# A nanobody against a Mydovirus DUF2829 protein

The target was the DUF2829 domain-containing protein from Mydovirus.

Target sequence: MKNVNALLEKAEKLVWAEIEKKVTKILLNERNAARGFICCMGGYFWIDSNGDAIDDRAWMNPVFNIFDKYDDAFKLTGIGWRWDLVNGEVVKTTDW

Starting nanobody: QVQLQESGGGLVQPGGSLRLSCSASGSIKVFPEMGWYRQALGKQRELVANINVMGKTNYIDSVKGRFTISRDNAKNMVYLQMNSLKPEDTAVYFCNAKGFPGPRSRDSEDYWGQGTQVTVSS

Structure prediction before any mutation:
């Protein structure tokens, strides 16, 4: 019988890769107000260049849909990641 | 379920100092913004200071240079250091934590503490 934990671990990595791909695309689009994305226990949100939370759902839905679908299985909001646009590059960290 | 608990209020003479503390407990570890509001007798609650997740602060003009807001994300604490207190600073001070705008947290209301009394009297 296959190791279910190994399969779940691989699936979780693919979910994170898709999250990172979509977050990167949104942050690199200079038409968006978003300059960062925070994923932490209790929720996830976009921030602007001042660090203030943004409520712009129309272009953010693809990332939020991933969280709606997979957070219960993988506890995606439990890790505490953030992504920031710094000098034209997306930087991923756990520094708060 | 988020609970905010203030401490550090009291009676102080003009020119004195107090440090307010607010601990946040429950299911939410990092808030987009935390802050302090105050309500003097017969007046509406007003912002005093806030701090966002990147540590950017904002103060109302009447407290600039005298009050300092800070946060400790690891302990889920926010602080207000109040120096050079004046009688007009007398109020109930409330800790506030903003809800998230995302789908699971987006309909969450702000979280408030019960308030702590600060009285500045000669």
């Amino acid at each position: 019988m296959k190791n279910v934990n190994a399969l779940l671990e691989k699936a979780e990595k693919l979910v994170w890769a898709e999250i990172e791909k979509k977050v990167t695309k949104i942050l690199l689009n200079e038409r968006n107000a978003a300059r960062g994305f925070i994923c932490c226990m209790g929720g996830y949100f976009w921030i602007d260049s001042n660090g203030d939370a943004i409520d712009d759902r129309a272009w953010m839905n693809p990332v939020f849909n991933i969280f709606d679908k997979y957070d219960d299985a993988f506890k995606l909001t439990g890790i505490g990641w953030r992504w920031d646009l710094v000098n034209g590059e997306v930087v991923k960290t756990t520094d708060w | 379920q988020v609970q905010l608990q203030e401490s550090g209020g009291g009676l102080v003479q003009p020119g004195g100092s107090l440090r307010l503390s607010c601990s946040a407990s429950g299911s939410i570890k990092v808030f987009p913004e935390m802050g302090w509001y105050r309500q003097a007798l017969g007046k509406q609650r007003e912002l005093v200071a806030n701090i966002n997740v990147m540590g950017k602060t904002n103060y109302i003009d009447s407290v600039k240079g005298r009050f300092t807001i800070s946060r400790d994300n690891a302990k889920n604490m926010v602080y207000l250091q109040m120096n050079s207190l004046k009688p007009e600073d007398t109020a109930v001070y409330f800790c506030n934590a903003k809800g998230f705008p995302g789908p699971r947290s987006r309909d969450s209301e702000d979280y408030w503490g019960q308030g702590t009394q600060v009285t500045v009297s000669s």

Every structure and binding effect described here was computed, and none was measured.

## The binder loops around the target's F45

The first trial assessed S27D+I28Q+F100W, which was predicted to underperform the template (the best design so far, here the starting nanobody). In CDR3, F100 had rested against the target's G42, G43 and F45, while S27 and I28 in CDR1 only grazed target residues M41 and G42. The variant could not be placed reliably, and no single change could be blamed.

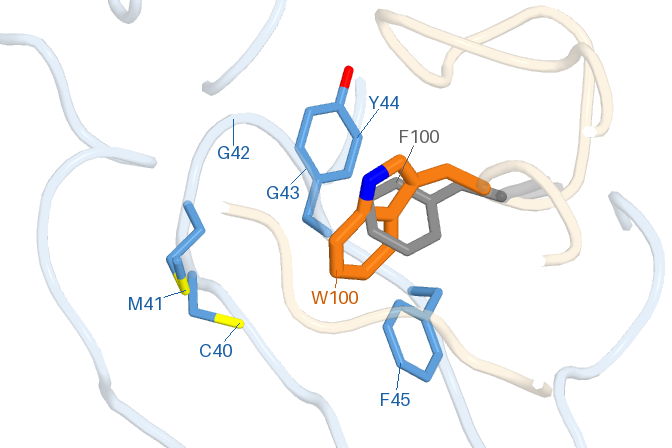
F100W beside target residues C40 to F45, with the old side chain gray, the new one orange and the target's residues blue. Here and below, any dashes link polar atoms that lie close in one sampled model; the text counts only contacts that most of the models share.

In the P32F variant, predicted binding was weaker than in the template. This CDR1 proline had sat against the target's F45 and A53. Phenylalanine is bulkier and constrains the backbone less, but without a dependable model of the complex, neither difference could be tied to the loss.

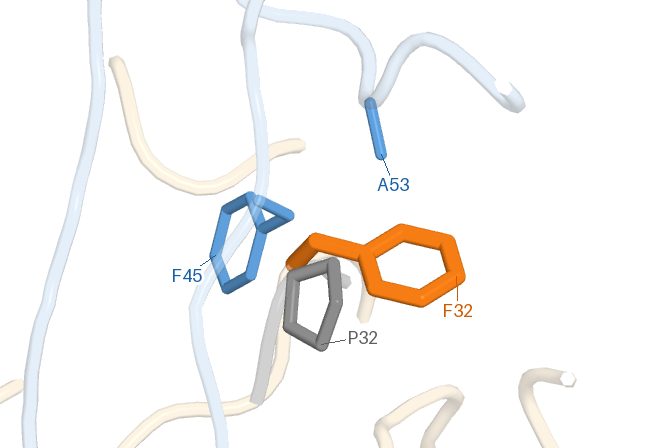
P32F next to the target's F45 and A53.

V30L+P32F+F100W left predicted affinity about unchanged, and the template stayed. L30 kept the valine's contacts with target C40 and W96 and added I38, while F32 and W100 both lay against target F45 and A53. The binder shifted, losing packing at its K56 and P101. Since P32F alone had hurt, the accompanying changes apparently compensated, perhaps through that repositioning.

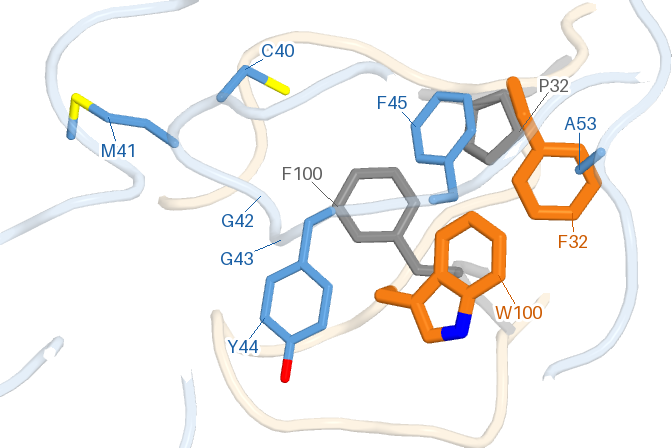
F100W and P32F with target residues C40 to F45 and A53.

## CDR2 and the neighbouring CDR1

When N52F+S105D was assessed, the binder was predicted to fall far short of the template. N52 in CDR2 had hydrogen-bonded to the target's D52 and to the backbone of its N50 and G51, whereas the binder's S105 had no lasting partner. No trustworthy placement emerged. A phenyl ring cannot make those bonds, so I suspected N52F, although it was never tried alone.

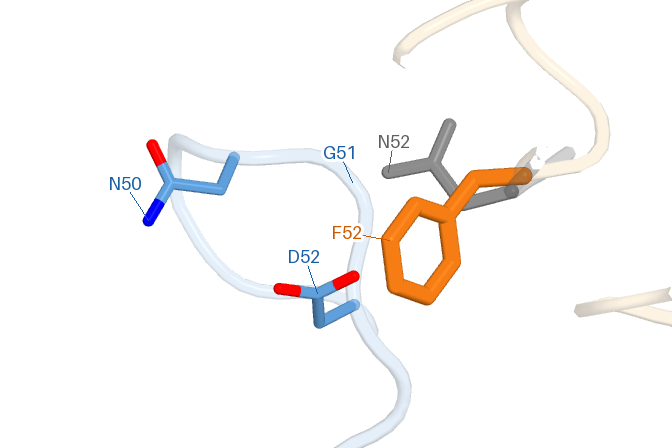
N52F laid onto the earlier design's pose, beside the target's N50, G51 and D52.

With V30M+P32I, the modelled bond with the target was weaker than the template's. V30 had nestled against target C40 and W96, and P32 against target F45 and A53. The variant's position was too uncertain to interpret, but keeping both side chains hydrophobic was evidently not enough.

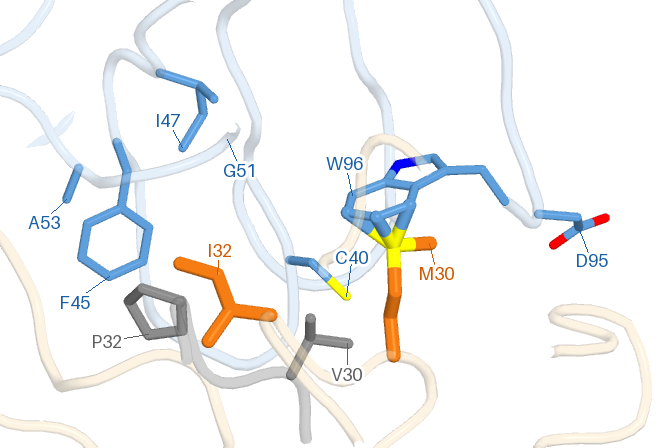
V30M and P32I among target residues including C40, F45, A53 and W96.

I28G+V53R+P103A sharply lowered predicted affinity. Of the replaced residues, only V53 had been well engaged, sitting on the target's I38, I47 and W96. A long, charged arginine would plausibly suit that nonpolar patch poorly. However, there was no reliable complex to inspect, and the other changes could have loosened their loops.

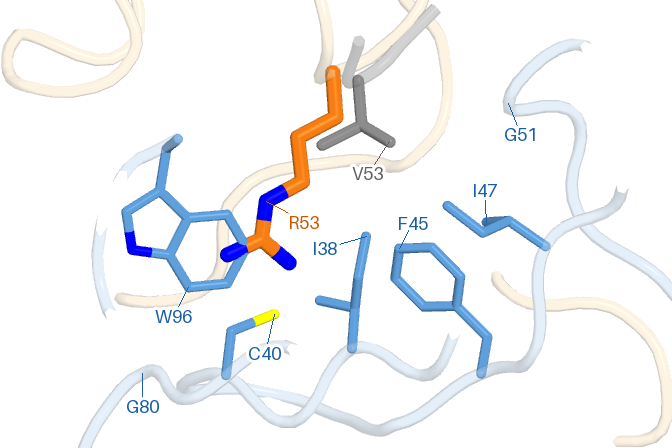
V53R superposed on the earlier design's pose, near target I38, F45, I47 and W96.

Next came K29I+V53I+K56F, predicted to perform far below the template. K29 had leaned on the target's M41 and shared a main-chain hydrogen bond with it, V53 had occupied the nonpolar patch, and K56 had hydrogen-bonded to target N50. The variant found no convincing orientation. Lost polar contacts or crowding at position 53 could each have contributed.

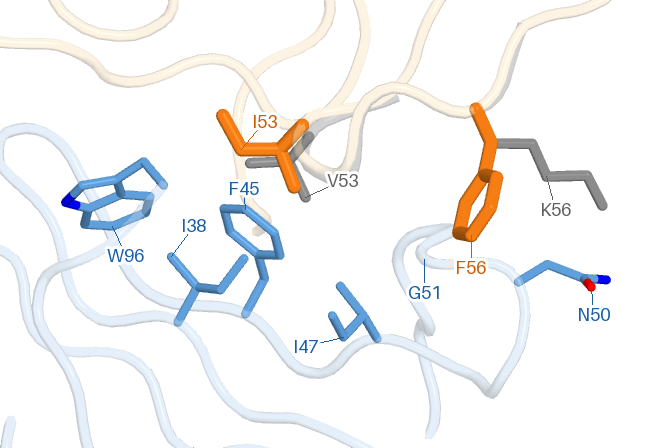
V53I and K56F laid onto the earlier design's pose, with target I38, I47, N50 and W96.

## CDR3 and the target's M41 loop

In the F100R variant, predicted binding was stronger, and this design became the template. The phenylalanine had simply lain against target G42, G43 and F45. Arginine packed along the target's Y44, F45 and F64, hydrogen-bonded to the Y44 backbone and formed a salt bridge with D56. It probably suited this site because its aliphatic stem can cover aromatic rings while its charged tip reaches polar partners. Elsewhere, the binder's R104 gained a hydrogen bond to target N61, although its K56 and P101 gave up some packing.

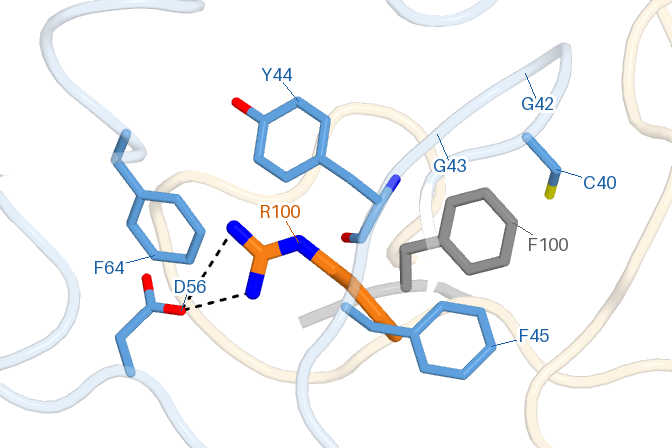
F100R with target residues including Y44, F45, D56 and F64.

The effect of K29I+D107T was to lower predicted affinity. I29 still touched the target's M41, but the main-chain hydrogen bond was gone, and T107 lost the aspartate's contact with target G42. The binder's R104 also let go of target N61. New packing against target F64 and D68 apparently did not make up for these losses.

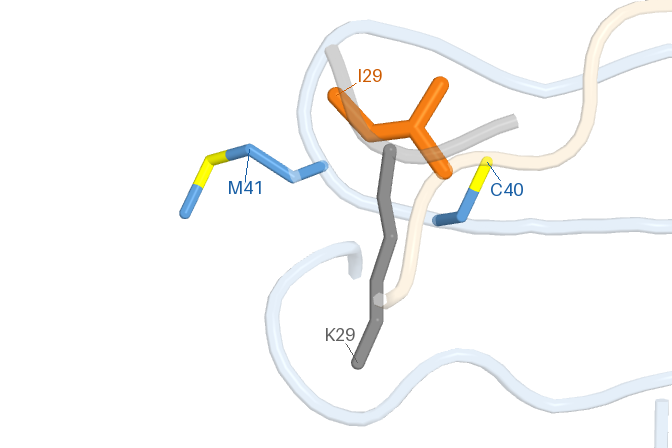
K29I beside the target's C40 and M41.

On assessment, V30R+P103A+D107A was predicted to outperform the template, and all three changes were carried forward. R30 gave up the valine's contacts with target F45 and W96, kept C40, and settled against M41 with a hydrogen bond to its backbone. The binder's K29 lost its own bond to M41 and moved onto target W96. A103 no longer reached target D56, and A107 only skimmed target G42 to Y44. The CDR1 rearrangement may have helped, as may removing a negative charge near an acidic surface, but the trial did not separate them.

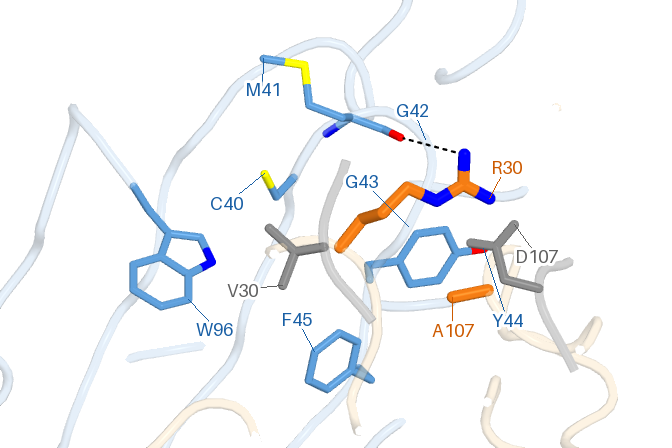
V30R and D107A with target residues C40 to F45 and W96.

For S27T+A107G, computed binding was much weaker than in the template. S27 had rested on the target's M41, and A107 had brushed the stretch just after it, but neither replacement held a contact. The binder shifted, and its R30 lost the hydrogen bond to target M41. These modest local differences did not fully explain so large a drop.

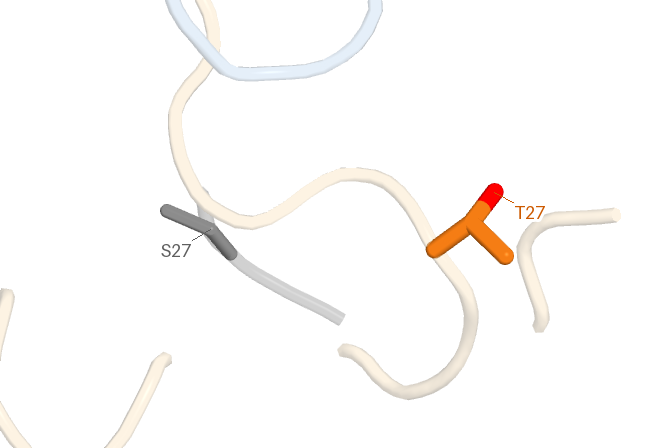
S27T, with the old binder laid onto the new pose and no target residue near enough to draw.

## The middle of CDR3

G102S+R106K raised predicted affinity and gave the new template. The glycine had lacked a steady partner, whereas S102 touched and hydrogen-bonded to the target's D56. The binder's S105 also gained a hydrogen bond to target Y44. K106, meanwhile, lost the arginine's contact with Y44 and its salt bridge to target D71. A small hydroxyl beside a carboxylate seemed the likelier source of the gain, though the lysine might have helped by freeing Y44.

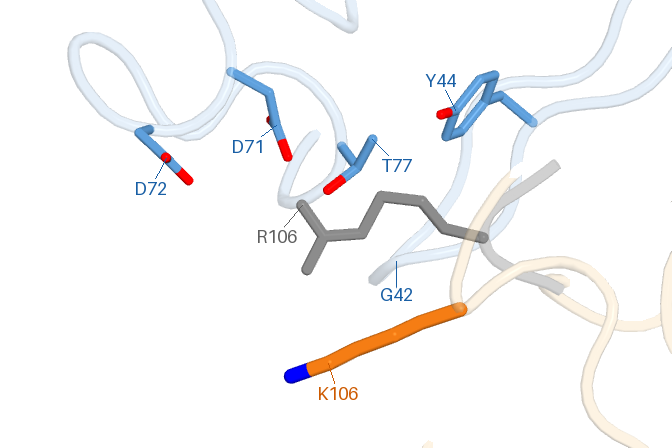
R106K near target residues including Y44, D71 and D72.

Assessed against that template, P101I+S102I+R104D was predicted to do far worse. P101 had lain against target A53 and D55, and S102 had bonded to D56, but the isoleucines made only glancing contact. R104 had engaged the target's helix, hydrogen-bonding to N61 and N65, covering F64 and pairing with D68. Aspartate kept none of this, plausibly because it is shorter and shares the charge of D68.

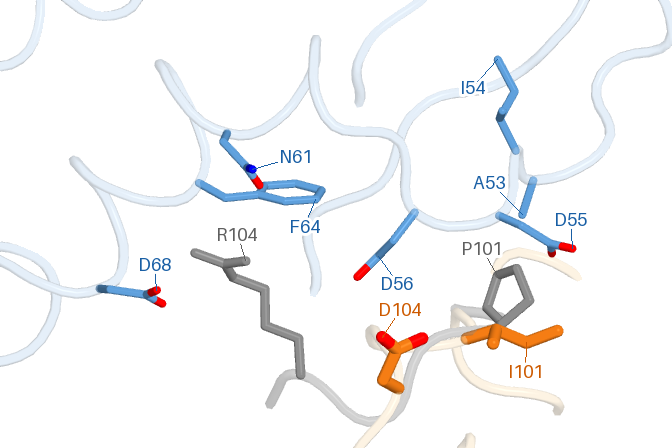
P101I and R104D with target residues A53 to D56, N61, F64 and D68.

In the R30L+P32F+R104S variant, the expected bond with the target was far weaker. L30 made only faint contacts where arginine had packed against target M41 and G42, and S104 did not engage the helix. F32 still met target F45 and A53, but the binder moved, and its R100 came off target Y44 and F64. A new salt bridge from K106 to target D56 evidently could not compensate.

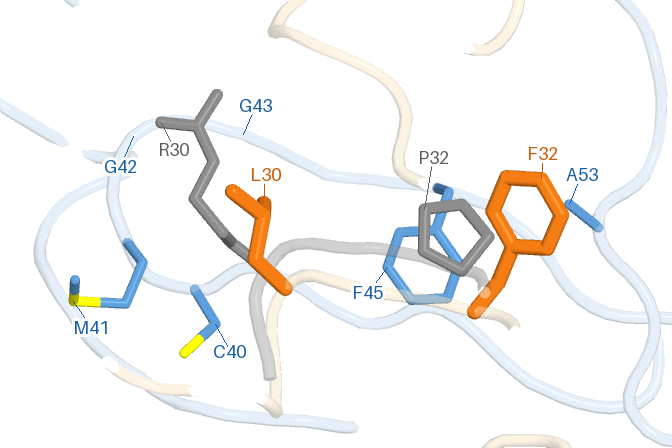
R30L and P32F beside target residues C40 to G43, F45 and A53.

P101F+S102G cut predicted affinity steeply. F101 left the proline's place on target A53 and D55 and merely brushed Y44 and F45, while G102 lost the hydrogen bond to target D56. In the shifted complex, the binder's R100 also lost its hold on Y44. Replacing a rigid proline and adding a flexible glycine may have disturbed the loop shape that presented that arginine.

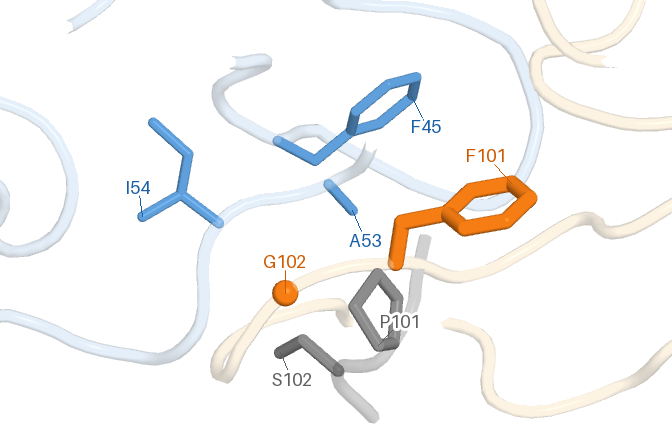
P101F and S102G near target F45, A53 and I54, with the old binder laid onto the new pose.

## CDR1 and CDR3 along the target's C40 to F45

The trial of K29G+R30N+P101V gave a binder predicted to trail the template by a wide margin. K29 had lain against target C40 and W96, bonding to the latter's backbone, while R30 covered target M41 and G42 and P101 met target A53 and D55. The variant had no dependable placement. Shortening both basic side chains and removing the proline may have unsettled both loops.

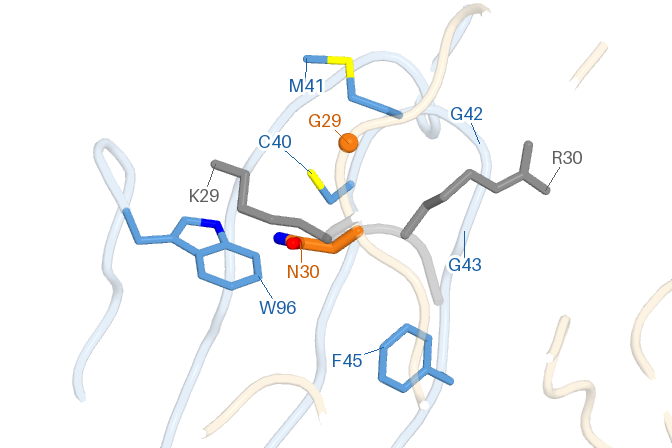
R30N and K29G superposed on the earlier design's pose, with target C40, M41, G42 and W96.

With R30F alone, modelled binding was weaker than in the template. The ring left target M41 and G42 for C40 and W96, much where the original valine had sat. The binder shifted, its S27 and K29 lost packing, and its R100 lost the backbone bond to target Y44. The ring thus found hydrophobic partners, but seemingly at the expense of contacts in both loops.

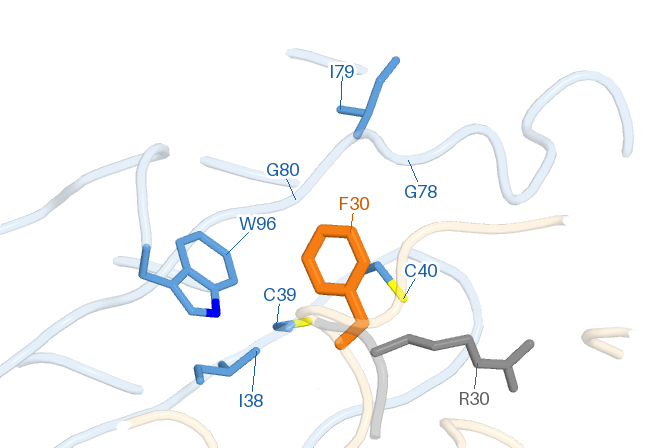
R30F among target residues including I38, C40 and W96.

P32L+R100F greatly reduced predicted affinity, and no credible complex was obtained. Restoring phenylalanine removed the arginine that had bonded to the target's Y44 backbone and lain along Y44, F45 and F64. This agreed with the earlier gain from F100R, although losing the proline beside target F45 and A53 may have added to the damage.

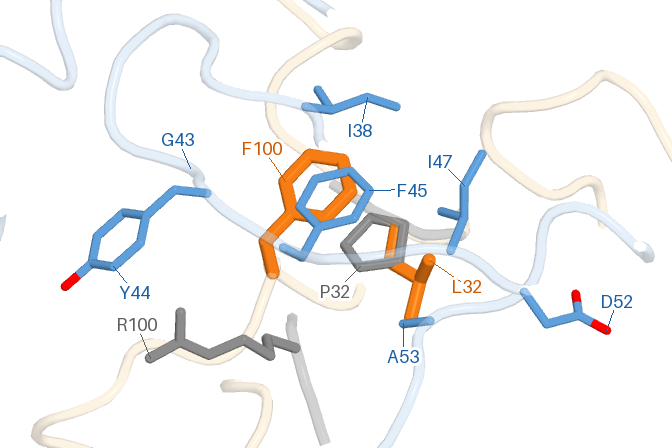
R100F and P32L laid onto the earlier design's pose, near target Y44, F45 and A53.

S105T was assessed, and the binder was predicted to underperform the template. Serine had hydrogen-bonded to the target's Y44, whereas threonine only grazed Y44 and D68, and the neighbouring R104 lost its bond to target N65. Threonine retains a hydroxyl, so its extra methyl group probably interfered with the local geometry.

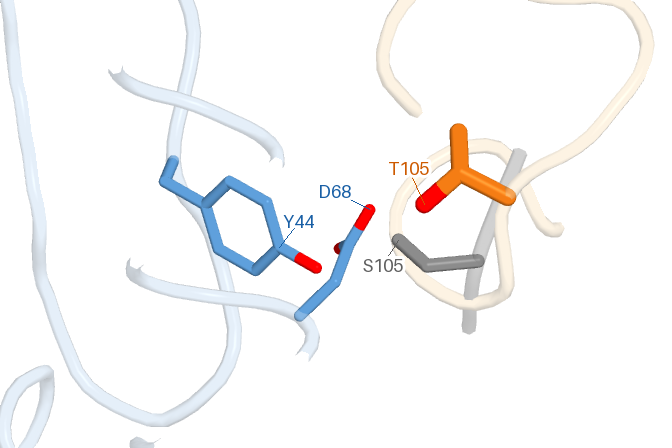
S105T beside the target's Y44 and D68.

## The whole interface

The best design overall came from the G102S+R106K trial and carried V30R+F100R+G102S+P103A+R106K+D107A. It was predicted to bind far better than the starting nanobody, with moderate confidence in the modelled interface.

Final sequence: QVQLQESGGGLVQPGGSLRLSCSASGSIKRFPEMGWYRQALGKQRELVANINVMGKTNYIDSVKGRFTISRDNAKNMVYLQMNSLKPEDTAVYFCNAKGRPSARSKASEDYWGQGTQVTVSS

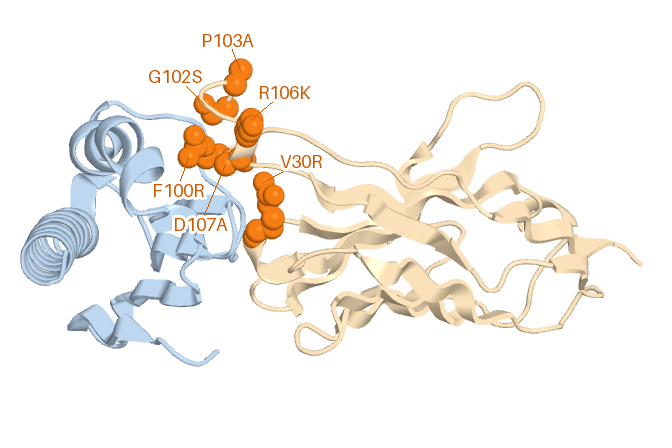
The final complex, with the target pale blue, the binder pale orange and side chains that differ from the start shown as orange spheres.

Against this target, the predictions favored a CDR3 that combined packing with polar bonds. Arginine at binder position 100, against the target's Y44, F45 and F64, was the only gain isolated by a single change. The preferred loop continued with proline at 101 against target A53 and D55, serine at 102 for target D56, arginine at 104 for the target helix from N61 to D68, and serine at 105 for target Y44. A103, K106 and A107 arrived with other changes, so their own value remained uncertain.

In CDR1, the predictions favored serine at 27, long basic side chains at 29 and 30 around the target's C40, M41 and W96, and proline at 32. In CDR2, they favored keeping a polar asparagine at 52 for the target's N50 to D52 loop and a compact valine at 53 on its I38 and I47. The binder's M54 also packed there but was never varied.

The computed results argued against putting charge on that nonpolar patch, shortening R104, replacing P101, or trading hydrogen-bonding side chains for hydrophobic bulk, though much of this evidence came from combined changes. Larger nonpolar side chains never brought a predicted improvement, and at position 105 even an added methyl group was disfavored.